Biochemist: The target is the small ribosomal subunit protein uS8 of bony vertebrates, and the binder is an 82-residue minibinder.

The target sequence is MIKLFCRYGIMVRMNVLADALKSINNAEKRGKRQVLIRPCSKVIVRFLTVMMKHGYIGEFEIIDDHRAGKIVVNLTGRLNKCGVISPRFDLQLKDLEKWQNNLLPSRQFGYIVLTTSAGIMDHEEARRKHTGGKILGFFF

The starting design is GPEEEEEEFKRIFLAHIQEMQSIVAEAAERVGAETLTELYDALSEEQYRELRRRISEAFARFEEFNDEYKEFRARVEEEEAQ

Predicted complex (target, then binder):
Amino acid sequence: MIKLFCRYGIMVRMNVLADALKSINNAEKRGKRQVLIRPCSKVIVRFLTVMMKHGYIGEFEIIDDHRAGKIVVNLTGRLNKCGVISPRFDLQLKDLEKWQNNLLPSRQFGYIVLTTSAGIMDHEEARRKHTGGKILGFFF
Amino acid sequence: GPEEEEEEFKRIFLAHIQEMQSIVAEAAERVGAETLTELYDALSEEQYRELRRRISEAFARFEEFNDEYKEFRARVEEEEAQ
């Protein structure tokens, strides 16, 4: 019972993130200036925070509707795609370093987002903290 | 075995992400951009449409791969529950 509930709960959270990122992709493709995300979740908010930090989206506002919440995200047109891989799998620092070493000379045009013991962060922060983690998704 | 198959999926996943990022990096190199803002300020409308087209094609291939990975994980989890 508890094991099945935890696995089910994890799957629901990943679906929610995947749906949110799909909504953002579609809105950016259509040239919209804003997108509404529901529900609000901590995982989505942290993912959006990483994207905003790197300038791929504008600011977002969390709206308390006394239910699961909503997020209004301002779009800049600078996001090409964001996505998840499901289910999550572990990435080690060596895997991240290989991936970065294979990038073209132009750098910083994409990020992997990880969940780690120290929280949700991009692969650059994870490298600075000398930690691996489970991959949540990516954007570029 | 399943462990070896999982490691292969990981390598291919990272390769798909690298392909998509390389498409953006190539566009940036062509226009001499070093930052995201410089890139989008410098792209012509035609270059922007081509960039998004290439990305969409690569992303579609990634999505097909991710569907394969989901099926693989579902089979492994089903066998472990037996």

Where do they meet?

Structural biologist: The site spans strands carrying target I85, F138 and F140, loops carrying F89 and F109, and a helix carrying W99, with the positively charged R78 and K81 alongside. All three binder helices touch it. Every structure and outcome here is a computer prediction, with nothing measured in an assay.

Biochemist: Call the best design so far the template. In the first round, is F13V+Q21H expected to keep, gain or lose binding?

Structural biologist: It is likely to gain, and becomes the template. Both swaps lie in helix 1. V13 meets target I85 and F89 as phenylalanine does. H21 keeps target W99 and G110, adds Y111 and F140, and moves its hydrogen bond from the backbone of G110 to that of F139. A ring may suit these aromatic neighbours, though neither swap is tested alone.

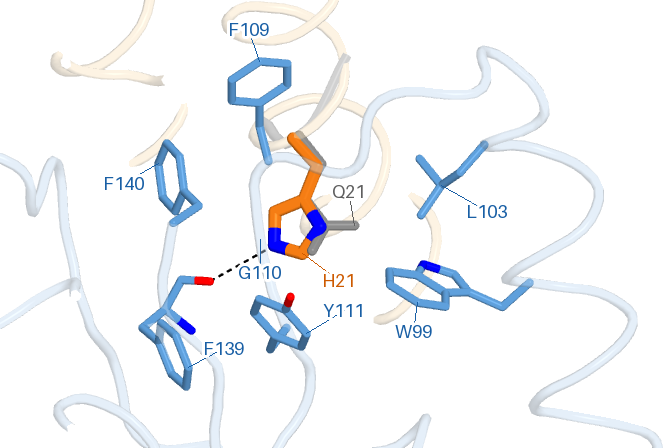
Q21H near target W99, Y111, F139 and F140, with the old side chain gray, the new one orange and target residues blue. The close-ups each come from a single predicted structure, whose polar contacts are dashed; the description keeps to bonds found in a majority of the models.

Biochemist: Compared with the template, does R52Q+S56D improve binding?

Structural biologist: Yes, predicted binding improves, and both swaps carry forward. In helix 3, R52 and S56 only graze the target, whereas Q52 hydrogen-bonds to target N80 and D56 forms a salt bridge with K81. Removing a positive charge and adding a negative one plausibly suits that lysine.

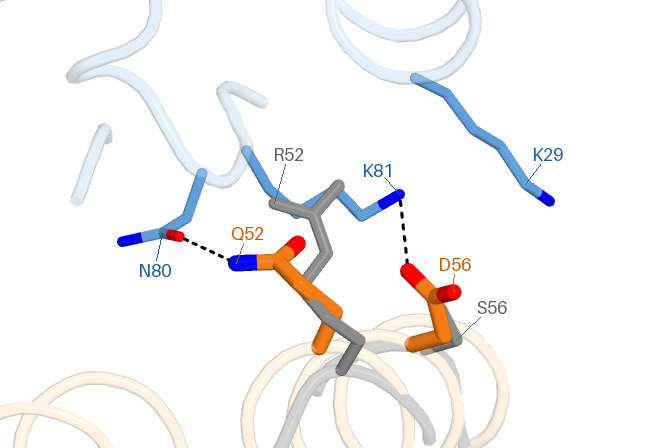
R52Q+S56D with target K29, N80 and K81.

Biochemist: Does Q18N+V24I help or hurt?

Structural biologist: It is predicted to hurt. In helix 1, the shorter N18 keeps the hydrogen bond to target N102's backbone but stops packing against that residue. The bulkier I24 still meets target F109 and F140. These modest changes don't clearly explain the loss.

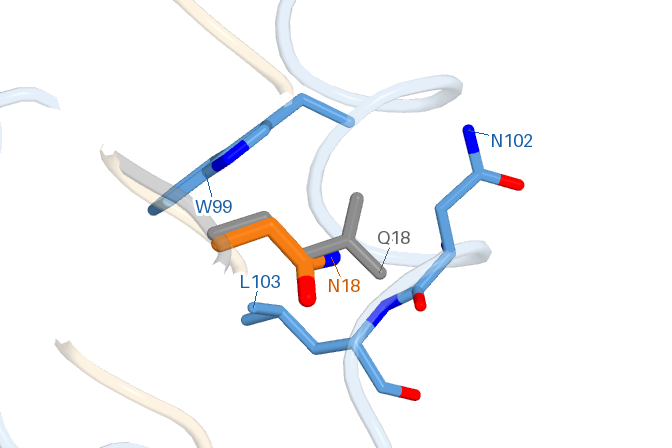
Q18N with target W99, N102 and L103.

Biochemist: Is T37D+F62V expected to enhance or reduce affinity?

Structural biologist: It is expected to reduce it sharply. In helix 2, D37 turns a hydrogen bond with target R78 into a salt bridge. In helix 3, V62 keeps target F138 but loses I85. I suspect the missing ring leaves a gap that outweighs the new charge pair.

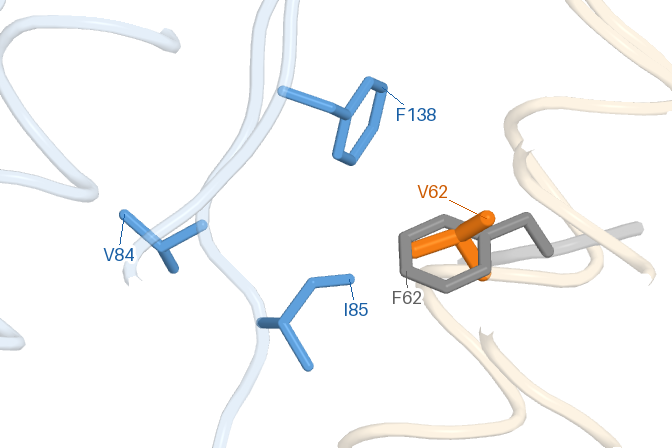
F62V with target V84, I85 and F138.

Biochemist: Should K10L+Q18R keep, gain or lose binding?

Structural biologist: It is likely to lose a great deal. In helix 1, L10 still rests on target F89 but lacks lysine's hydrogen bond to the D90 backbone and salt bridge with D95. R18 trades target N102 for W99, keeping L103. Binder L14 also loses target L91, so the damage may extend beyond polar contacts.

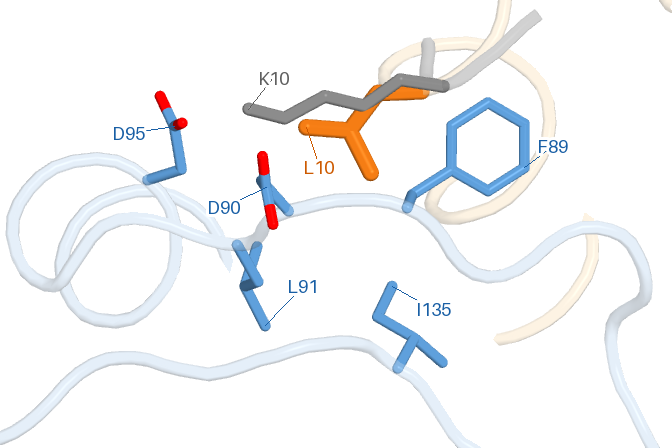
K10L with target F89, D90 and D95.

Biochemist: Does Q52L+N66Q bind better than the template?

Structural biologist: No, predicted binding is on a par, so the template stays. L52 cannot hydrogen-bond to target N80. Further along helix 3, Q66 bonds to the backbone of target S86, a residue N66 only brushes. The loss and gain may cancel.

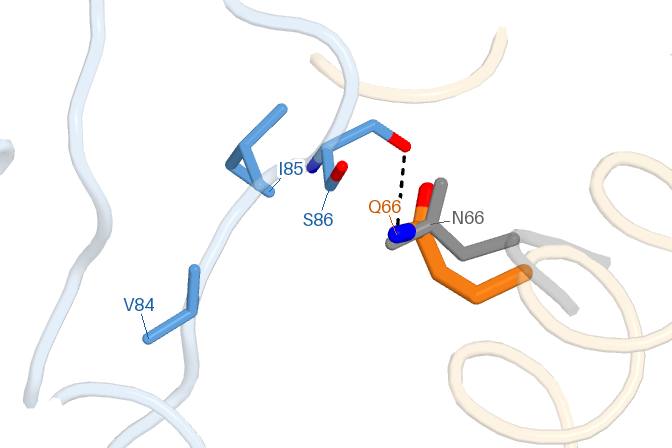
N66Q with target V84, I85 and S86.

Biochemist: Does L14F+I55V help or hurt?

Structural biologist: It hurts in the prediction. In helix 1, F14 adds target F89 and I112 to leucine's partners L91 and W99, but its backbone hydrogen bond to W99 disappears. In helix 3, the smaller V55 keeps target N80, K81 and F140. Touching more residues need not mean fitting better, and the cause remains unclear.

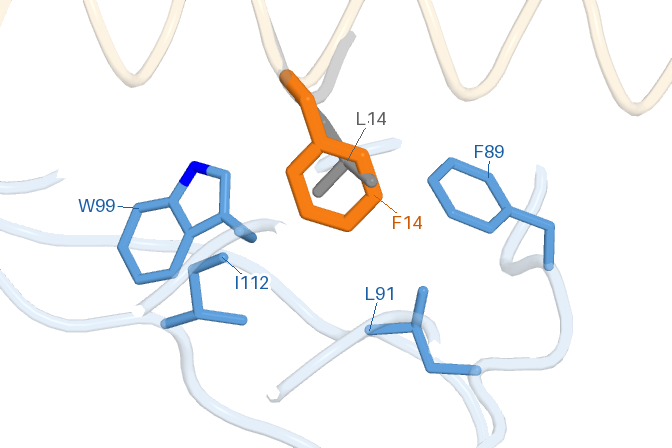
L14F with target F89, L91, W99 and I112.

Biochemist: Would K10N+F62V enhance or reduce affinity?

Structural biologist: A large reduction is expected, and the binder cannot be placed reliably. Asparagine may be too short to reproduce K10's links to target D90 and D95, while valine removes the ring lying against target I85 and F138. Both pairings containing F62V fare badly, which casts suspicion on it without isolating it.

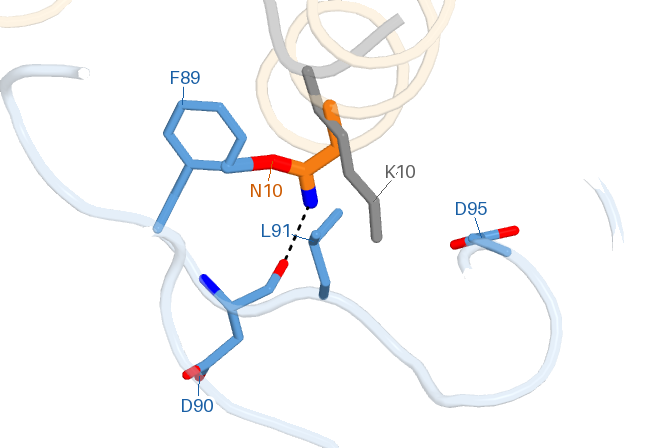
K10N with target F89, D90, L91 and D95.

Biochemist: Is F59D+N66S likely to keep, gain or lose binding?

Structural biologist: It is likely to lose heavily. In helix 3, F59 lies against target K81, C82 and F138, whereas D59 retains only K81, now with a salt bridge. S66 makes no lasting contact, and binder M20 also loses target F138. A charge pair seems a poor substitute for nonpolar cover here.

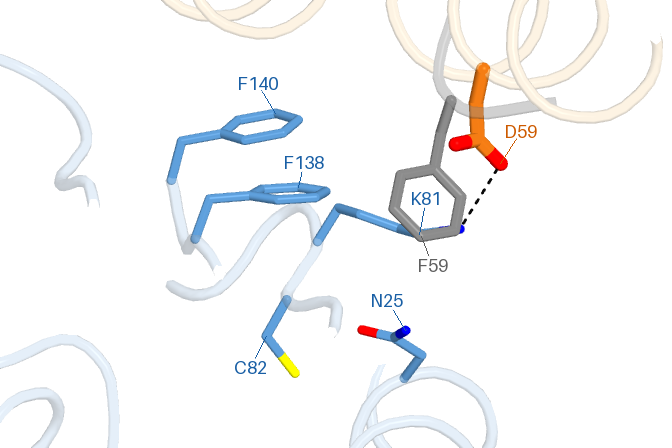
F59D with target K81, C82, F138 and F140.

Biochemist: Against the template, does Q18R+N66H improve binding?

Structural biologist: Yes, modelled binding improves, and this becomes the template. R18 leaves target N102 and L103 to lie along W99 and L104, as arginine's long chain and flat tip allow. H66 turns a glancing contact into packing on target I85 and a hydrogen bond to the S86 backbone. Either may contribute, and K10L now looks the likelier culprit in its earlier pairing with Q18R.

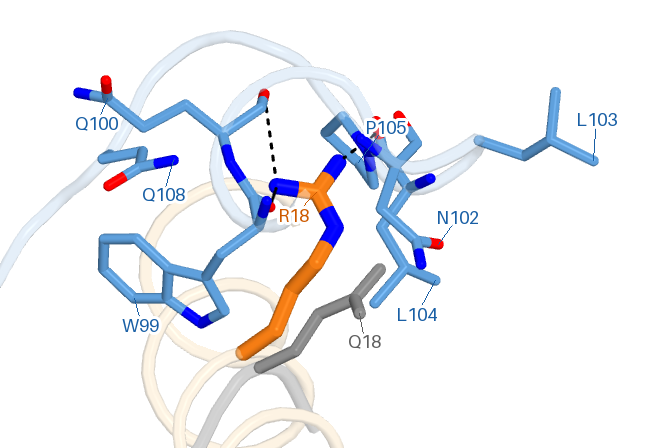
Q18R with target W99, N102, L103 and L104.

Biochemist: Does M20E+E26Q help or hurt?

Structural biologist: It is predicted to hurt badly, leaving no trustworthy arrangement of the complex. In the template's helix 1, M20 covers target F138 and F140, while E26 hardly reaches P105. Burying a carboxylate against two phenyl rings is probably costly, although E26Q may share the blame.

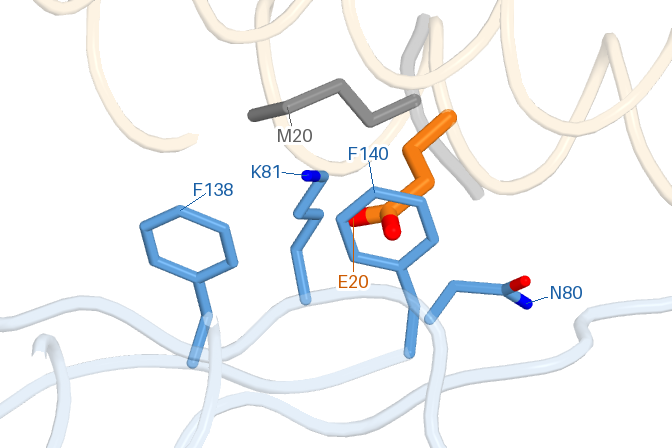
M20E laid onto the template's pose, with target N80, K81, F138 and F140.

Biochemist: Is L36N+I55L expected to enhance or reduce affinity?

Structural biologist: It is expected to reduce it greatly. In helix 2, N36 keeps target R78 and F109 and bonds to the R78 backbone, but loses Y56. L55 keeps only target N80, losing K81 and F140. The binder shifts, and its F9 loses target I85, S86 and P87. The original side chains may help seat the helices.

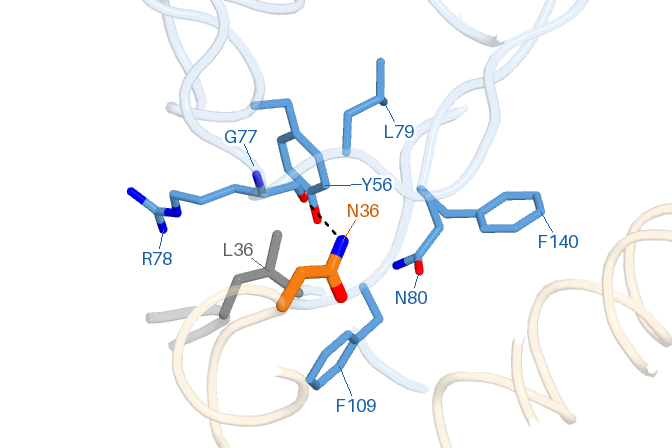
L36N with target Y56, R78 and F109.

Biochemist: Should H21Q+Y69V keep, gain or lose binding?

Structural biologist: It is likely to lose a lot, and its placement becomes uncertain. The swaps remove the histidine nestled among target W99, Y111 and F140, and the helix 3 tyrosine resting on target P87. The starting design docks with Q21, so that reversal alone may not explain it.

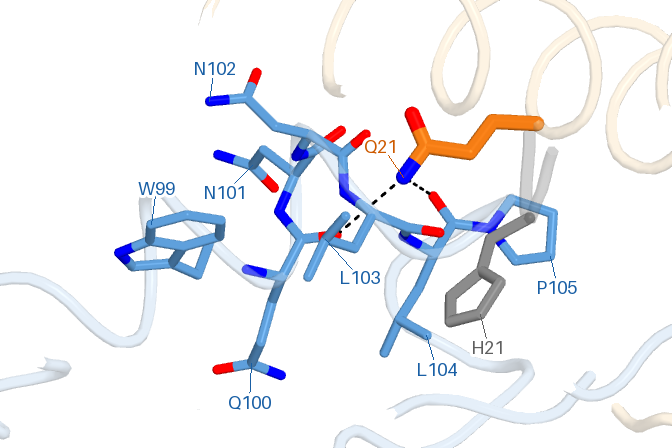
H21Q with target W99, N102, L103 and L104.

Biochemist: Does F9L+T35S improve on the template's binding?

Structural biologist: No, computed binding is about level, and the template stands. In helix 1, L9 gives up phenylalanine's contacts with target I85, S86, P87 and F89, while loop residue 35 still skims F109. Binder K10 also loses its bonds to target D90 and D95, so these appear dispensable here. New contacts from binder I17 to target I85, and binder Y69 to target S86 and the P87 backbone, may compensate.

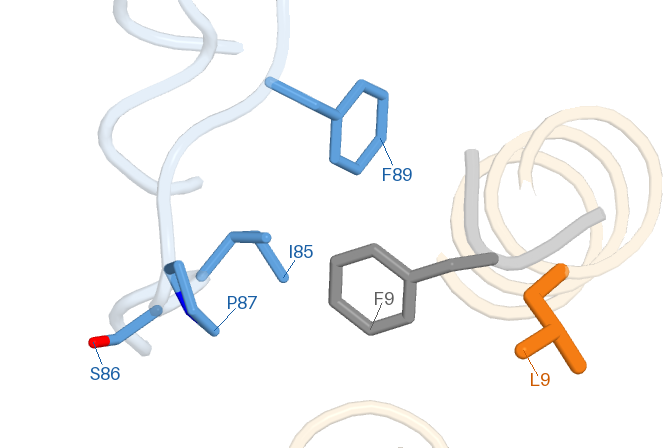
F9L with target I85, S86, P87 and F89.

Biochemist: Does K10L+R18L help or hurt?

Structural biologist: The prediction is that it hurts. L10 again keeps target F89 without the links to D90 and D95. L18 moves from target W99 and L104 to N102 and L103. Binder V13 and L14 both lose target F89, suggesting looser packing along helix 1.

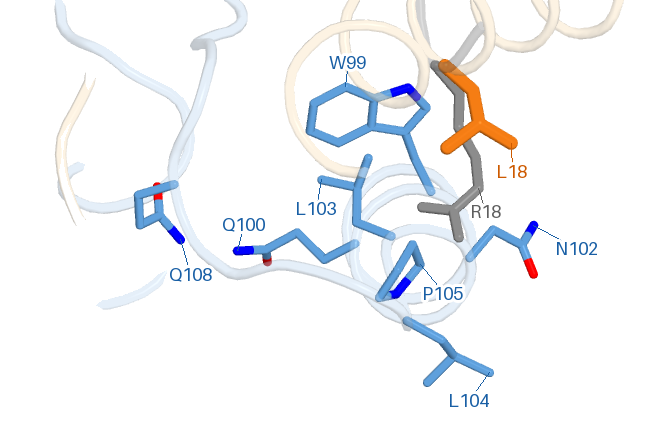
R18L with target W99, N102, L103 and L104.

Biochemist: Would V13E+E26Q enhance or reduce affinity?

Structural biologist: A steep reduction is expected. V13 sits against target I85 and F89, whereas E13 merely grazes V84 and S86. Q26 has no stable partner, and binder F9 loses most of its packing. Since position 13 accommodates both phenylalanine and valine, charge seems a likelier problem than size.

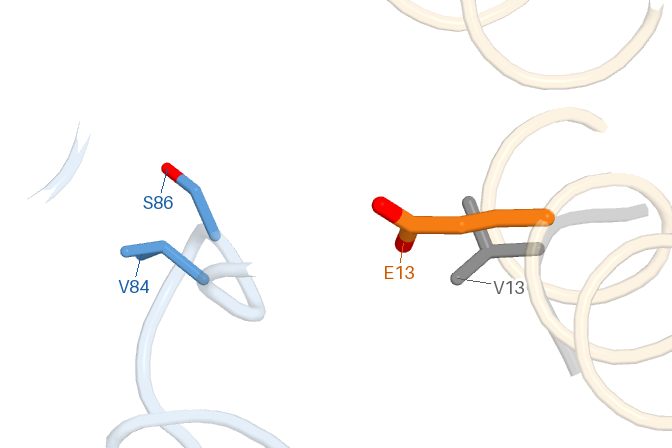
V13E with target V84 and S86, the old binder laid onto the new pose.

Biochemist: Is F9L+E26W likely to keep, gain or lose binding?

Structural biologist: It is likely to lose severely, with no dependable docking. Removing F9's ring from target I85 and F89 is tolerated alongside T35S, which points to W26 or the combination. Yet E26 scarcely meets target P105, so its contacts offer no explanation.

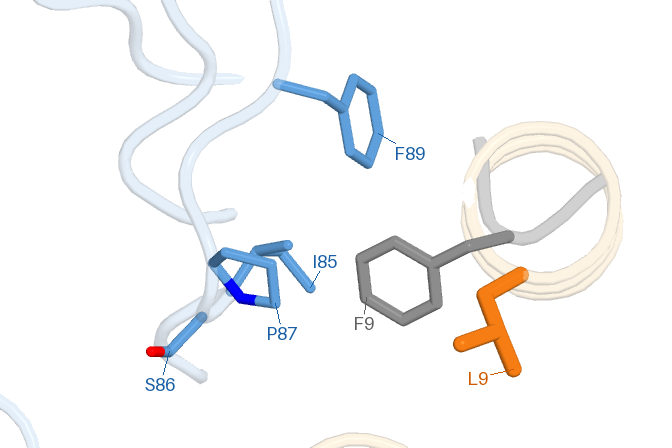
F9L laid onto the template's pose, with target I85, S86, P87 and F89.

Biochemist: Compared with the template, does H21R+I55M improve binding?

Structural biologist: No, predicted binding declines sharply. R21 keeps target F140 but abandons W99, G110, Y111 and the F139 backbone for L103 and F109. M55, like L55, loses target K81 and F140. A compact ring at 21 and early branching at 55 may fit better than long, flexible chains.

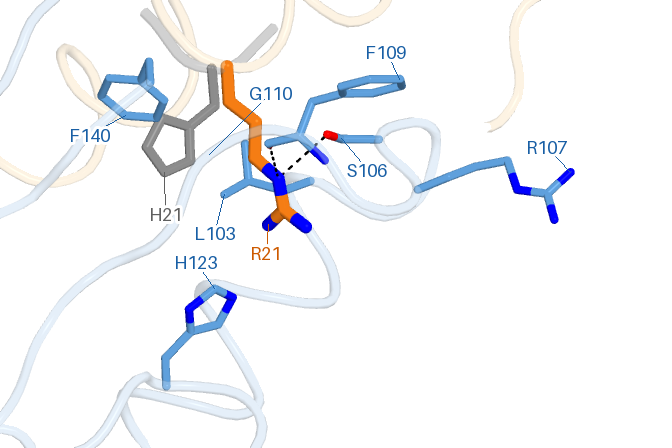
H21R with target L103, F109, G110 and F140.

Biochemist: Does E34M+E78H help or hurt?

Structural biologist: Neither, by prediction, so it is not carried forward. Loop residue M34 settles against target R107, which glutamate only brushes. Binder position 78, in helix 3, has no lasting contact either way. Both seem peripheral.

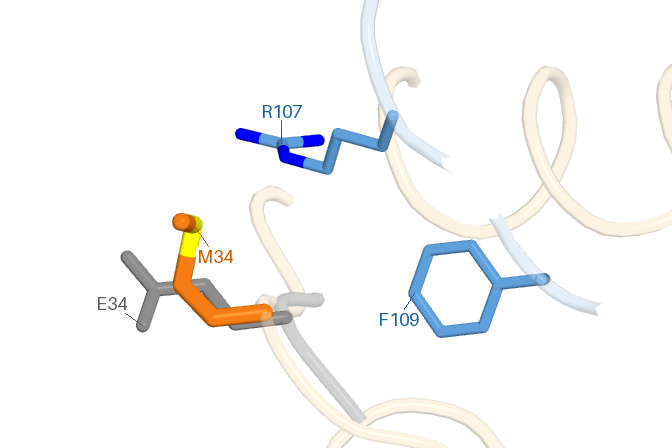
E34M with target R107 and F109.

Biochemist: Which design comes out best overall?

Structural biologist: The one carrying F13V+Q18R+Q21H+R52Q+S56D+N66H. Its predicted binding is far better than the starting design's, and its interface is modelled with confidence.

Its sequence is GPEEEEEEFKRIVLAHIREMHSIVAEAAERVGAETLTELYDALSEEQYRELQRRIDEAFARFEEFHDEYKEFRARVEEEEAQ

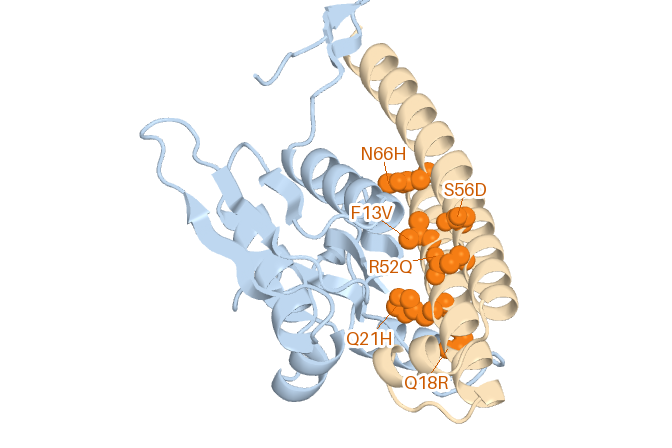
The whole final complex, with the target pale blue, the binder pale orange and side chains that differ from the start as orange spheres.

Biochemist: What does this target want from a binder?

Structural biologist: The predictions favor a nonpolar core: binder V13, L14, I17, M20, F59 and F62 over target I85, F89, W99, F138 and F140, extended by binder V24, L36 and I55 toward target F109 and F140. They also favor histidine at 21 among the aromatic rings, arginine at 18 along target W99, and histidine at 66 by the S86 backbone. At the edges they favor lysine at 10 near target D95, glutamine at 52 for N80, and aspartate at 56 for K81.

Because the swaps come in pairs, each preference is an inference. Still, the predictions argue against acids at 13, 20 or 59, a polar residue at 36, a small one at 62, and reshaping 21 or 55. Added polar contacts look most useful when the nonpolar core stays intact.